The target is bacterial carbon monoxide dehydrogenase.

Target sequence: MKVEGTHTLKARREVIWRLLTDPHVIARCLPGCQQLEPQSENTYKATLQVGVASIRGTYTGTFELKDLVPPTRYGIAFEGRGAQGFAKGTGAIILEERDAETVVHYSGDVQVGGPIASVGQRMLQGTARMLAGQFFTALEAELEALQKAEATGTPVAPPRHGILRTFLRYVWNWIRGLFRRG

Starting minibinder sequence: SRELEEAAERQARFVADEFLHRYGYSRAEVRRIARRGYEVMIRDYGLTPEQRRAADLFHEAMERLLQ

Co-folded model of the target and the binder:
Amino acid sequence: MKVEGTHTLKARREVIWRLLTDPHVIARCLPGCQQLEPQSENTYKATLQVGVASIRGTYTGTFELKDLVPPTRYGIAFEGRGAQGFAKGTGAIILEERDAETVVHYSGDVQVGGPIASVGQRMLQGTARMLAGQFFTALEAELEALQKAEATGTPVAPPRHGILRTFLRYVWNWIRGLFRRG
Amino acid sequence: SRELEEAAERQARFVADEFLHRYGYSRAEVRRIARRGYEVMIRDYGLTPEQRRAADLFHEAMERLLQ
Repeated sequence: MKVEGTHTLKARREVIWRLLTDPHVIARCLPGCQQLEPQSENTYKATLQVGVASIRGTYTGTFELKDLVPPTRYGIAFEGRGAQGFAKGTGAIILEERDAETVVHYSGDVQVGGPIASVGQRMLQGTARMLAGQFFTALEAELEALQKAEATGTPVAPPRHGILRTFLRYVWNWIRGLFRRG
Repeated sequence: SRELEEAAERQARFVADEFLHRYGYSRAEVRRIARRGYEVMIRDYGLTPEQRRAADLFHEAMERLLQ
């Protein structure tokens, strides 16, 4: 299954590159991401709670950023599995600077199997585009927050629940993920 | 095990960077947050022995990173 598209973001390519290669930003932008655990340089284990229709469920998998050519492009290798099936494949991100904006070109070749494959390739492609759209909408929000913080000289504010609660959530989610088995 | 210790160190680096870089806390502030979080977790979370070991290794990694 092939997936591709573009998104334009209102910042220079180097800014978008930093966001798209920052694992903290990626974790906040991945739809339903509950946990991101570094495995090695540029390799991460993720747990996602997906709420979209026939692929609804908890998925655990890994992804790797590879073949980085800053600030222009990188590849992605990934795989994920849940009760509703699995997905694996490769992708690419290419950044094209246009004036003060950046066009992000994304593409992927995704293999899907198990029960979710029965929904058909057209439905799966539509779902993949929707999830990609959610990722880039969240990335736009991250960019806006970064630009606002720079304009006001203030750091990005912590979550409403306070700093200790935020810390405990990071650690507890990680600990639970270490011992989770189906 | 060695794998768990390495995982704890990687997670500690990730969390420390989040608090220092994204939220803008000082090293001293993050150390205080991490210590308080550890105390609350071992006291109140009802950790299994394996979960307690993971929490201990994470806390030790945070202490090393923030010294």

All structures and binding changes described here are computed predictions, not laboratory measurements.

Step 1 makes the swaps F14Q, E18V and A34P in the starting binder, our first parent. On helix 1, F14 rests against the target's P23, H24 and P38, while E18 hydrogen-bonds to its H24 and Y170 and forms a salt bridge with its R28. On helix 2, A34 touches target F167. The variant is predicted to perform worse than the parent and is dropped. It cannot be placed reliably on the target. Losing an aromatic ring, losing a charge and putting proline into a helix are all plausible causes.

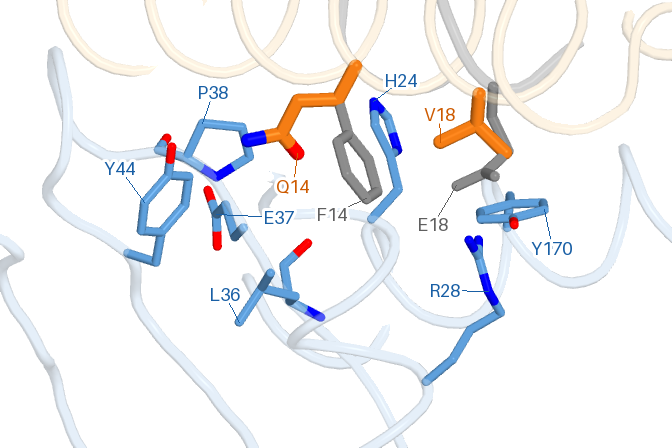
F14Q and E18V overlaid on the parent's pose near target H24, R28, P38 and Y170, with old side chains gray, new ones orange and target residues blue. In every panel, a dashed line is a polar contact in that particular model; some don't hold up in repeat predictions, and the text doesn't count them.

Step 2 tries A34M and F58Y. Both old residues touch target F167, and F58, on helix 3, also meets target V171 and W174. The pair is expected to leave the binder holding less tightly, so the parent stays. The new side chains keep the same partners, but binder E18 loses its hydrogen bond to target H24. Extra bulk or a hydroxyl on this greasy surface may shift the fit.

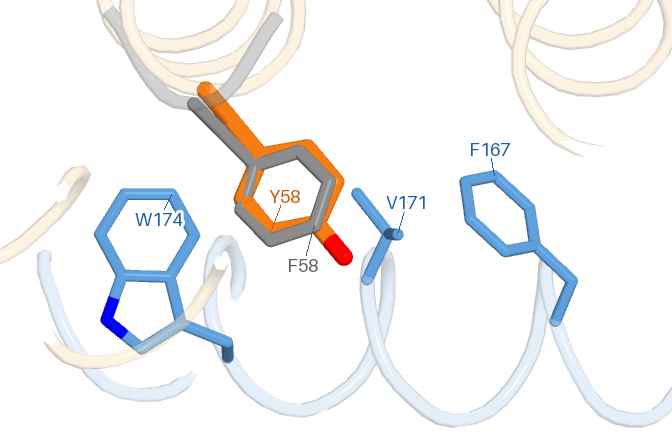
F58Y beside target F167, V171 and W174.

Step 3 combines V15F and A55I. V15, on helix 1, lies against target F167 and Y170, and A55, on helix 3, only grazes target I175. The predicted effect on binding is roughly neutral, and neither swap is kept. F15 retains both partners and I55 makes fuller contact with I175, but binder D17 and E18 lose their hydrogen bonds to target H24. Gains and losses may cancel.

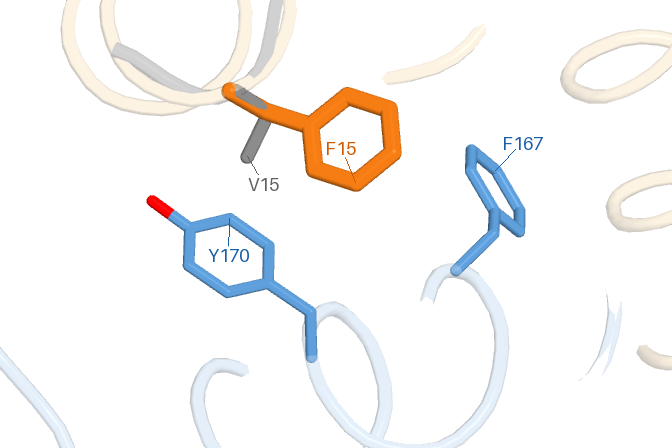
V15F beside target F167 and Y170.

Step 4 changes all three helices with D17P, I33G and E50M. D17 hydrogen-bonds to target H24, I33 leans on target I163 and F167, and E50 touches target F179. In the prediction, the variant performs about on par with the parent, which is retained. P17 has no lasting contact, G33 only brushes the target, and M50 still meets F179. Proline and glycine usually weaken helices, and the contacts do not explain why they are tolerated here.

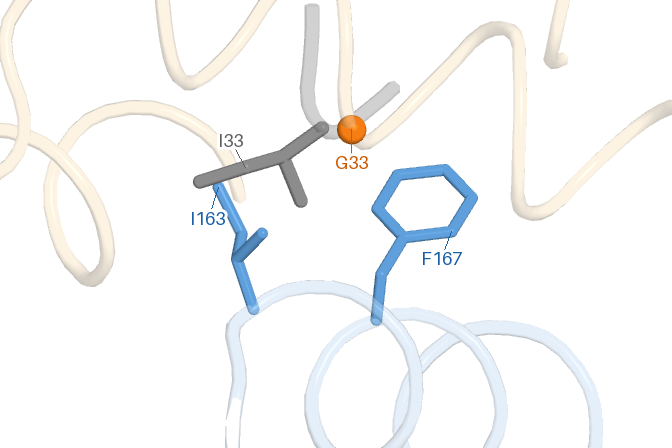
I33G beside target I163 and F167.

Step 5 applies D17A and E50T, again replacing the residues that meet target H24 and F179. The binder is expected to hold about as tightly as before, and the parent stands. A17 gives up the hydrogen bond, while T50 stays against F179. Together with step 4, this suggests that neither the aspartate's bond nor the glutamate's charge matters much in this parent.

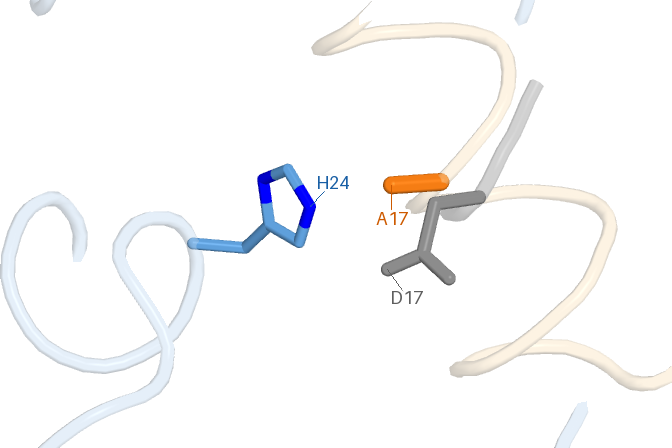
D17A beside target H24.

Step 6 introduces E29N on helix 2 and H59F on helix 3, where neither old residue has a consistent target contact. The computed effect is favorable for binding, and this variant becomes the parent. N29 remains free of the target, but F59 settles against target F167 and V171. Extending the hydrophobic face is the likelier cause, though neither swap is tested alone. The contacts of helix 1 also shift: binder Q11 and Y23 gain hydrogen bonds to target Y170, while R10 leaves target P38 and Q39.

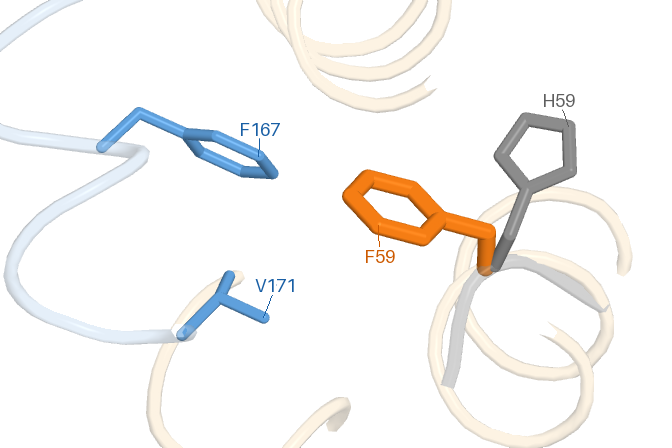
H59F beside target F167 and V171, with the old binder overlaid on the new pose.

Step 7 makes A8L and Q51K. A8, on helix 1, sits against target W174, and Q51, on helix 3, lies among target W172, I175 and F179. This variant is predicted to perform far worse than the parent and is discarded. No dependable bound arrangement emerges, so new contacts cannot be read. Leucine may crowd the tryptophan, or lysine may bring a charge into a nonpolar patch.

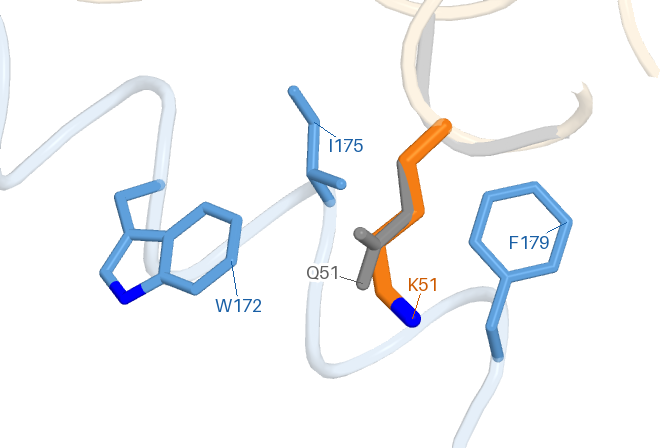
Q51K overlaid on the parent's pose near target W172, I175 and F179.

Step 8 brings in R10L, I33W and M41W. R10 has no stable partner in this parent. On helix 2, I33 touches target I163, L164 and F167, and M41 touches target L168, V171 and W172. The swaps are expected to leave binding much weaker, and none is kept. Again the binder's placement is uncertain. Two rigid tryptophans may be too large for spaces that isoleucine and flexible methionine already fill.

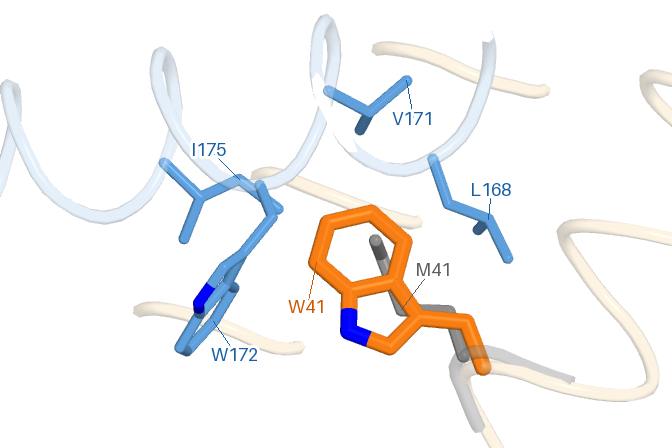
M41W overlaid on the parent's pose near target L168, V171, W172 and I175.

Step 9 pairs Q11R with F14D on helix 1. Q11 hydrogen-bonds to the backbone of target Y170 and touches target W174, while F14 now rests on Y170. The modelled effect is unfavorable for binding, so the parent stays. R11 preserves the glutamine's contacts, whereas D14 finds no regular partner. Losing the aromatic packing seems the likelier cost, although the arginine's charge could contribute.

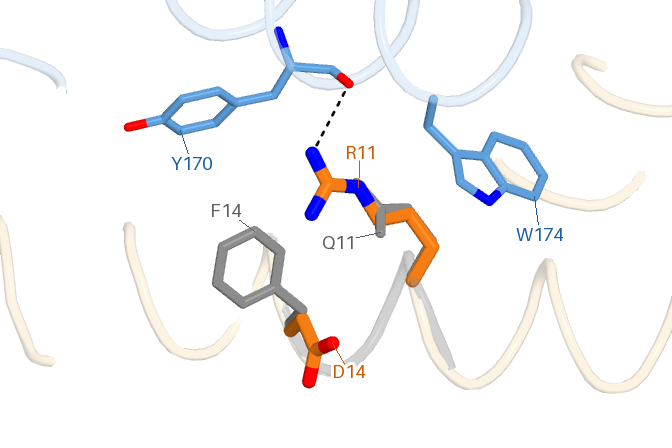
Q11R and F14D near target Y170 and W174, with the old binder overlaid on the new pose.

Step 10 makes D17E and R22Y on helix 1, plus N29E, which restores the starting residue. Of the old side chains, only R22 reaches the target, lightly brushing its Y170. The variant is predicted to perform far better than the parent and replaces it. E17 touches target H24, Y22 lies against target R28 and P158, and E29 grazes target R160. Binder R10 and Q11 now hydrogen-bond to the target backbone at P38 and L36, while Q11 and Y23 release their bonds to Y170. In the starting design, R22 sat close to the similarly charged target R28, so tyrosine may allow packing there without repulsion. The three swaps must nevertheless share the credit.

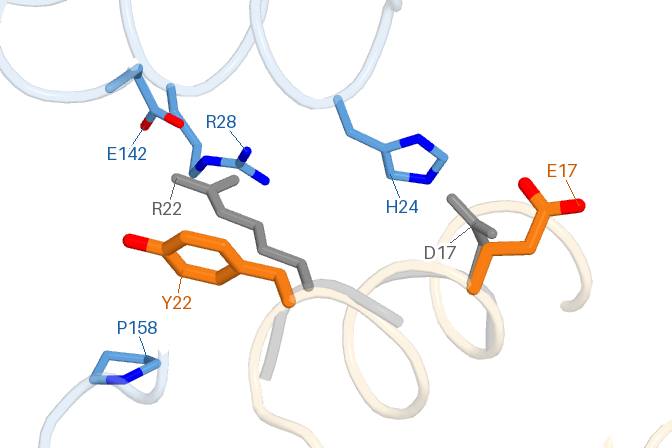
R22Y and D17E near target H24, R28, E142 and P158, with the old binder overlaid on the new pose.

Step 11 shortens two side chains with E18D and A34G. E18 touches target H24, pairs with target R28 and hydrogen-bonds to target Y170, while A34 meets target F167. Predicted binding is much less tight, and the parent is kept. D18 preserves those interactions, but G34 scarcely reaches F167, and binder M41 loses target I175. Glycine may loosen helix 2 and its packing, though the shorter acid could also cost something.

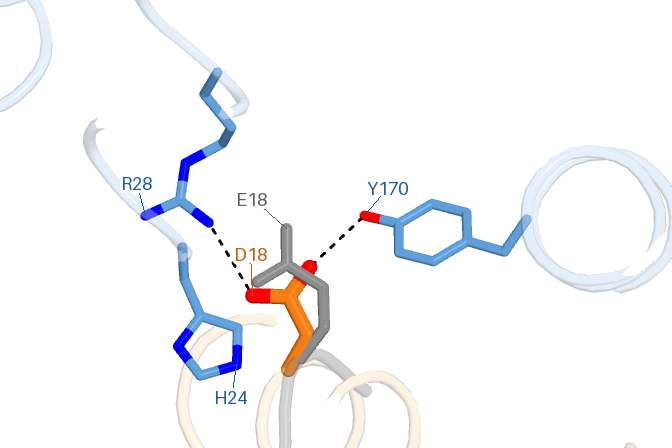
E18D beside target H24, R28 and Y170.

Step 12 tests Q11S and Y22F. Q11 bonds to the backbone of target L36 and touches target E37 and W174, while Y22 meets target R28 and P158. The computed effect is strongly unfavorable for binding, and both swaps are dropped. S11 retains only W174, whereas F22 keeps both partners. Serine is probably too short to reach the backbone, but a role for the tyrosine hydroxyl cannot be excluded.

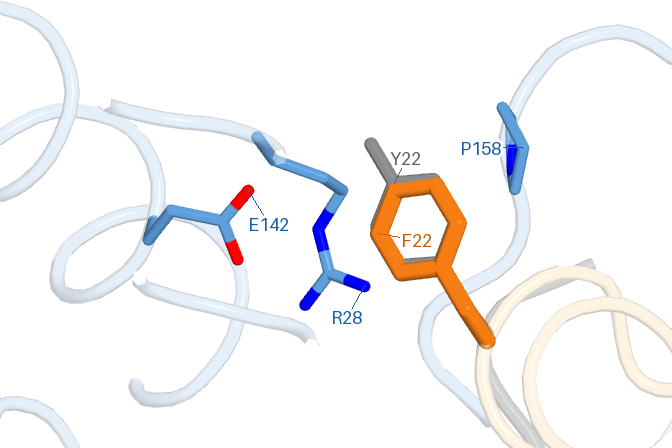
Y22F beside target R28, E142 and P158.

Step 13 places L4F, A7M and E17R along helix 1. L4 touches target L178, A7 skims target E37 and W174, and E17 rests on target H24. As modelled, the variant performs far worse than the parent and is set aside. F4 moves to target F179, M7 takes over L178, and R17 forms a salt bridge with target E41. Meanwhile, binder R10 and Q11 lose their bonds to the target backbone, so the new contacts may draw the helix out of a better position.

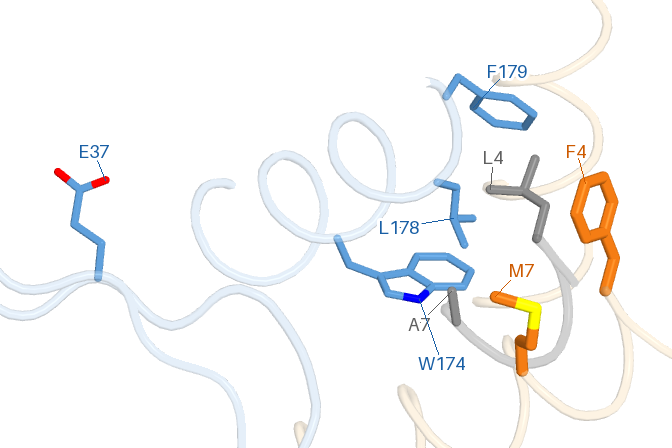
A7M and L4F near target E37, W174, L178 and F179.

Step 14 makes F14Y, E29Q and V40Q. F14 nestles among target P23, H24, L36 and P38. On helix 2, E29 grazes target R160 and V40 touches target L168. The binder is expected to hold far less tightly, so the parent stands. Y14 moves to target Y170, Q29 loses contact, and Q40 stays on L168. The bonds from binder R10 and Q11 to target P38 and L36 disappear again. The phenylalanine's site may lack room for a hydroxyl, and polar glutamine may suit L168 poorly.

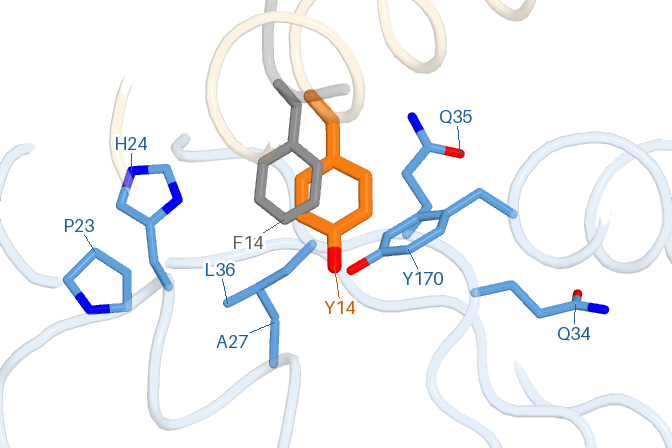
F14Y near target P23, H24, L36 and Y170.

Step 15 combines Q11A, Y25E and E50K. Q11 spans target L36, E37 and W174, the loop residue Y25 lies on target R160 and I163, and E50 touches target F179. The predicted effect on binding is strongly unfavorable, and nothing is carried forward. A11 keeps only W174, E25 trades its packing for a salt bridge to R160, and K50 stays on F179. As in step 12, the missing bond to L36 is a suspect, here alongside the lost ring.

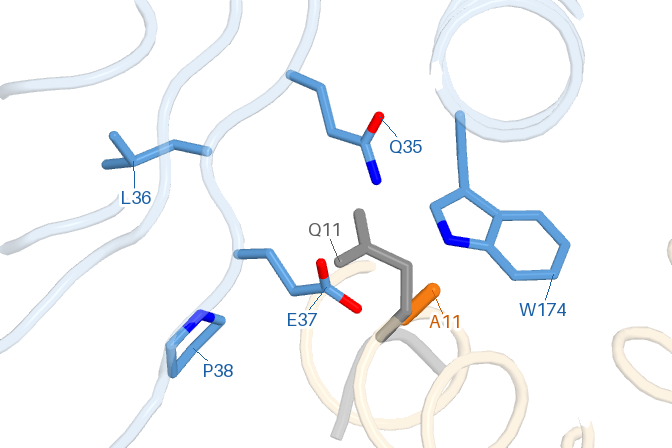
Q11A near target L36, E37, P38 and W174.

Step 16 applies Y22P and Y23D at the end of helix 1. Both tyrosines touch target P158, with Y22 also on target R28 and Y23 on target I163. The variant is predicted to perform far worse than the parent, which remains. Neither new residue keeps a lasting contact, and binder Q11 loses its bond to target L36. Removing both rings probably costs packing, and proline may also distort the helix.

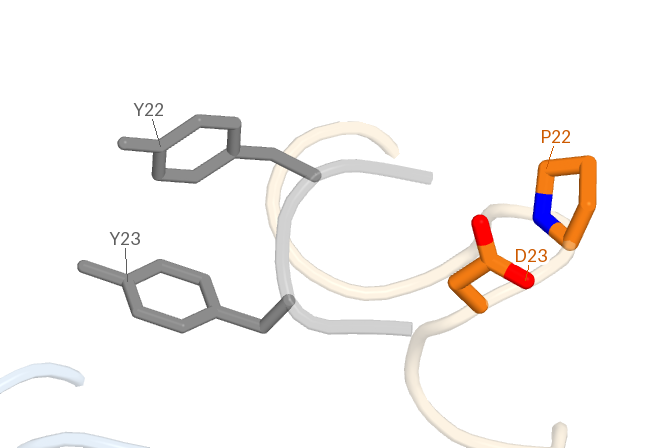
Y23D and Y22P, with the old binder overlaid on the new pose.

The best design overall comes from step 10 and differs from the start by D17E, R22Y and H59F. Its interface is modelled with confidence, and it is predicted to bind far better than the starting design.

Final sequence: SRELEEAAERQARFVAEEFLHYYGYSRAEVRRIARRGYEVMIRDYGLTPEQRRAADLFFEAMERLLQ

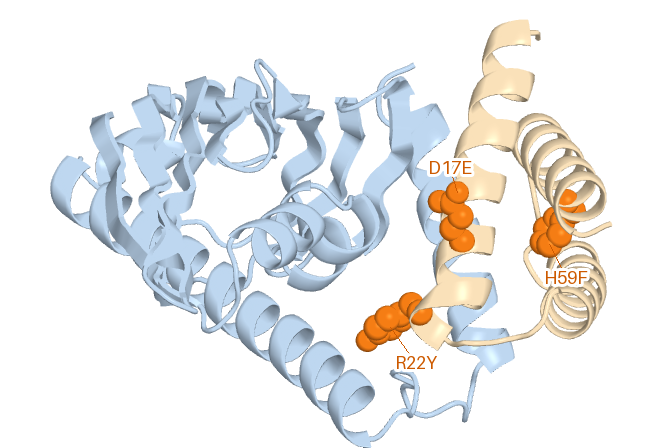
The final complex, with the target pale blue, the binder pale orange and the side chains that differ from the start as orange spheres.

The predictions favor a binder that wraps the target's hydrophobic helix, from I163 to F179, in closely fitting, mostly nonpolar side chains. Binder V15, F19, V40, M41, F58 and F59 supply much of that surface, with small alanines at 8 and 34 and an uncharged glutamine at 51. They also favor a helix 1 that reaches the neighboring target surface: R10 and Q11 bonded to the target's strand backbone, phenylalanine at 14 beside target P23 and P38, and glutamate at 18 near target R28 and Y170. Tyrosines at 22, 23 and 25 cover the target loop around P158 and R160. Binder positions 17 and 50 look tolerant, at least in the starting design.

Because every step combines swaps, the cautions are inferences. The predictions argue against shortening binder Q11, making position 14 more polar, stripping the rings from 22, 23 or 25, replacing A34, and adding bulk or charge where the hydrophobic face already fits. A new salt bridge does not make up for the accompanying losses in either variant that gains one.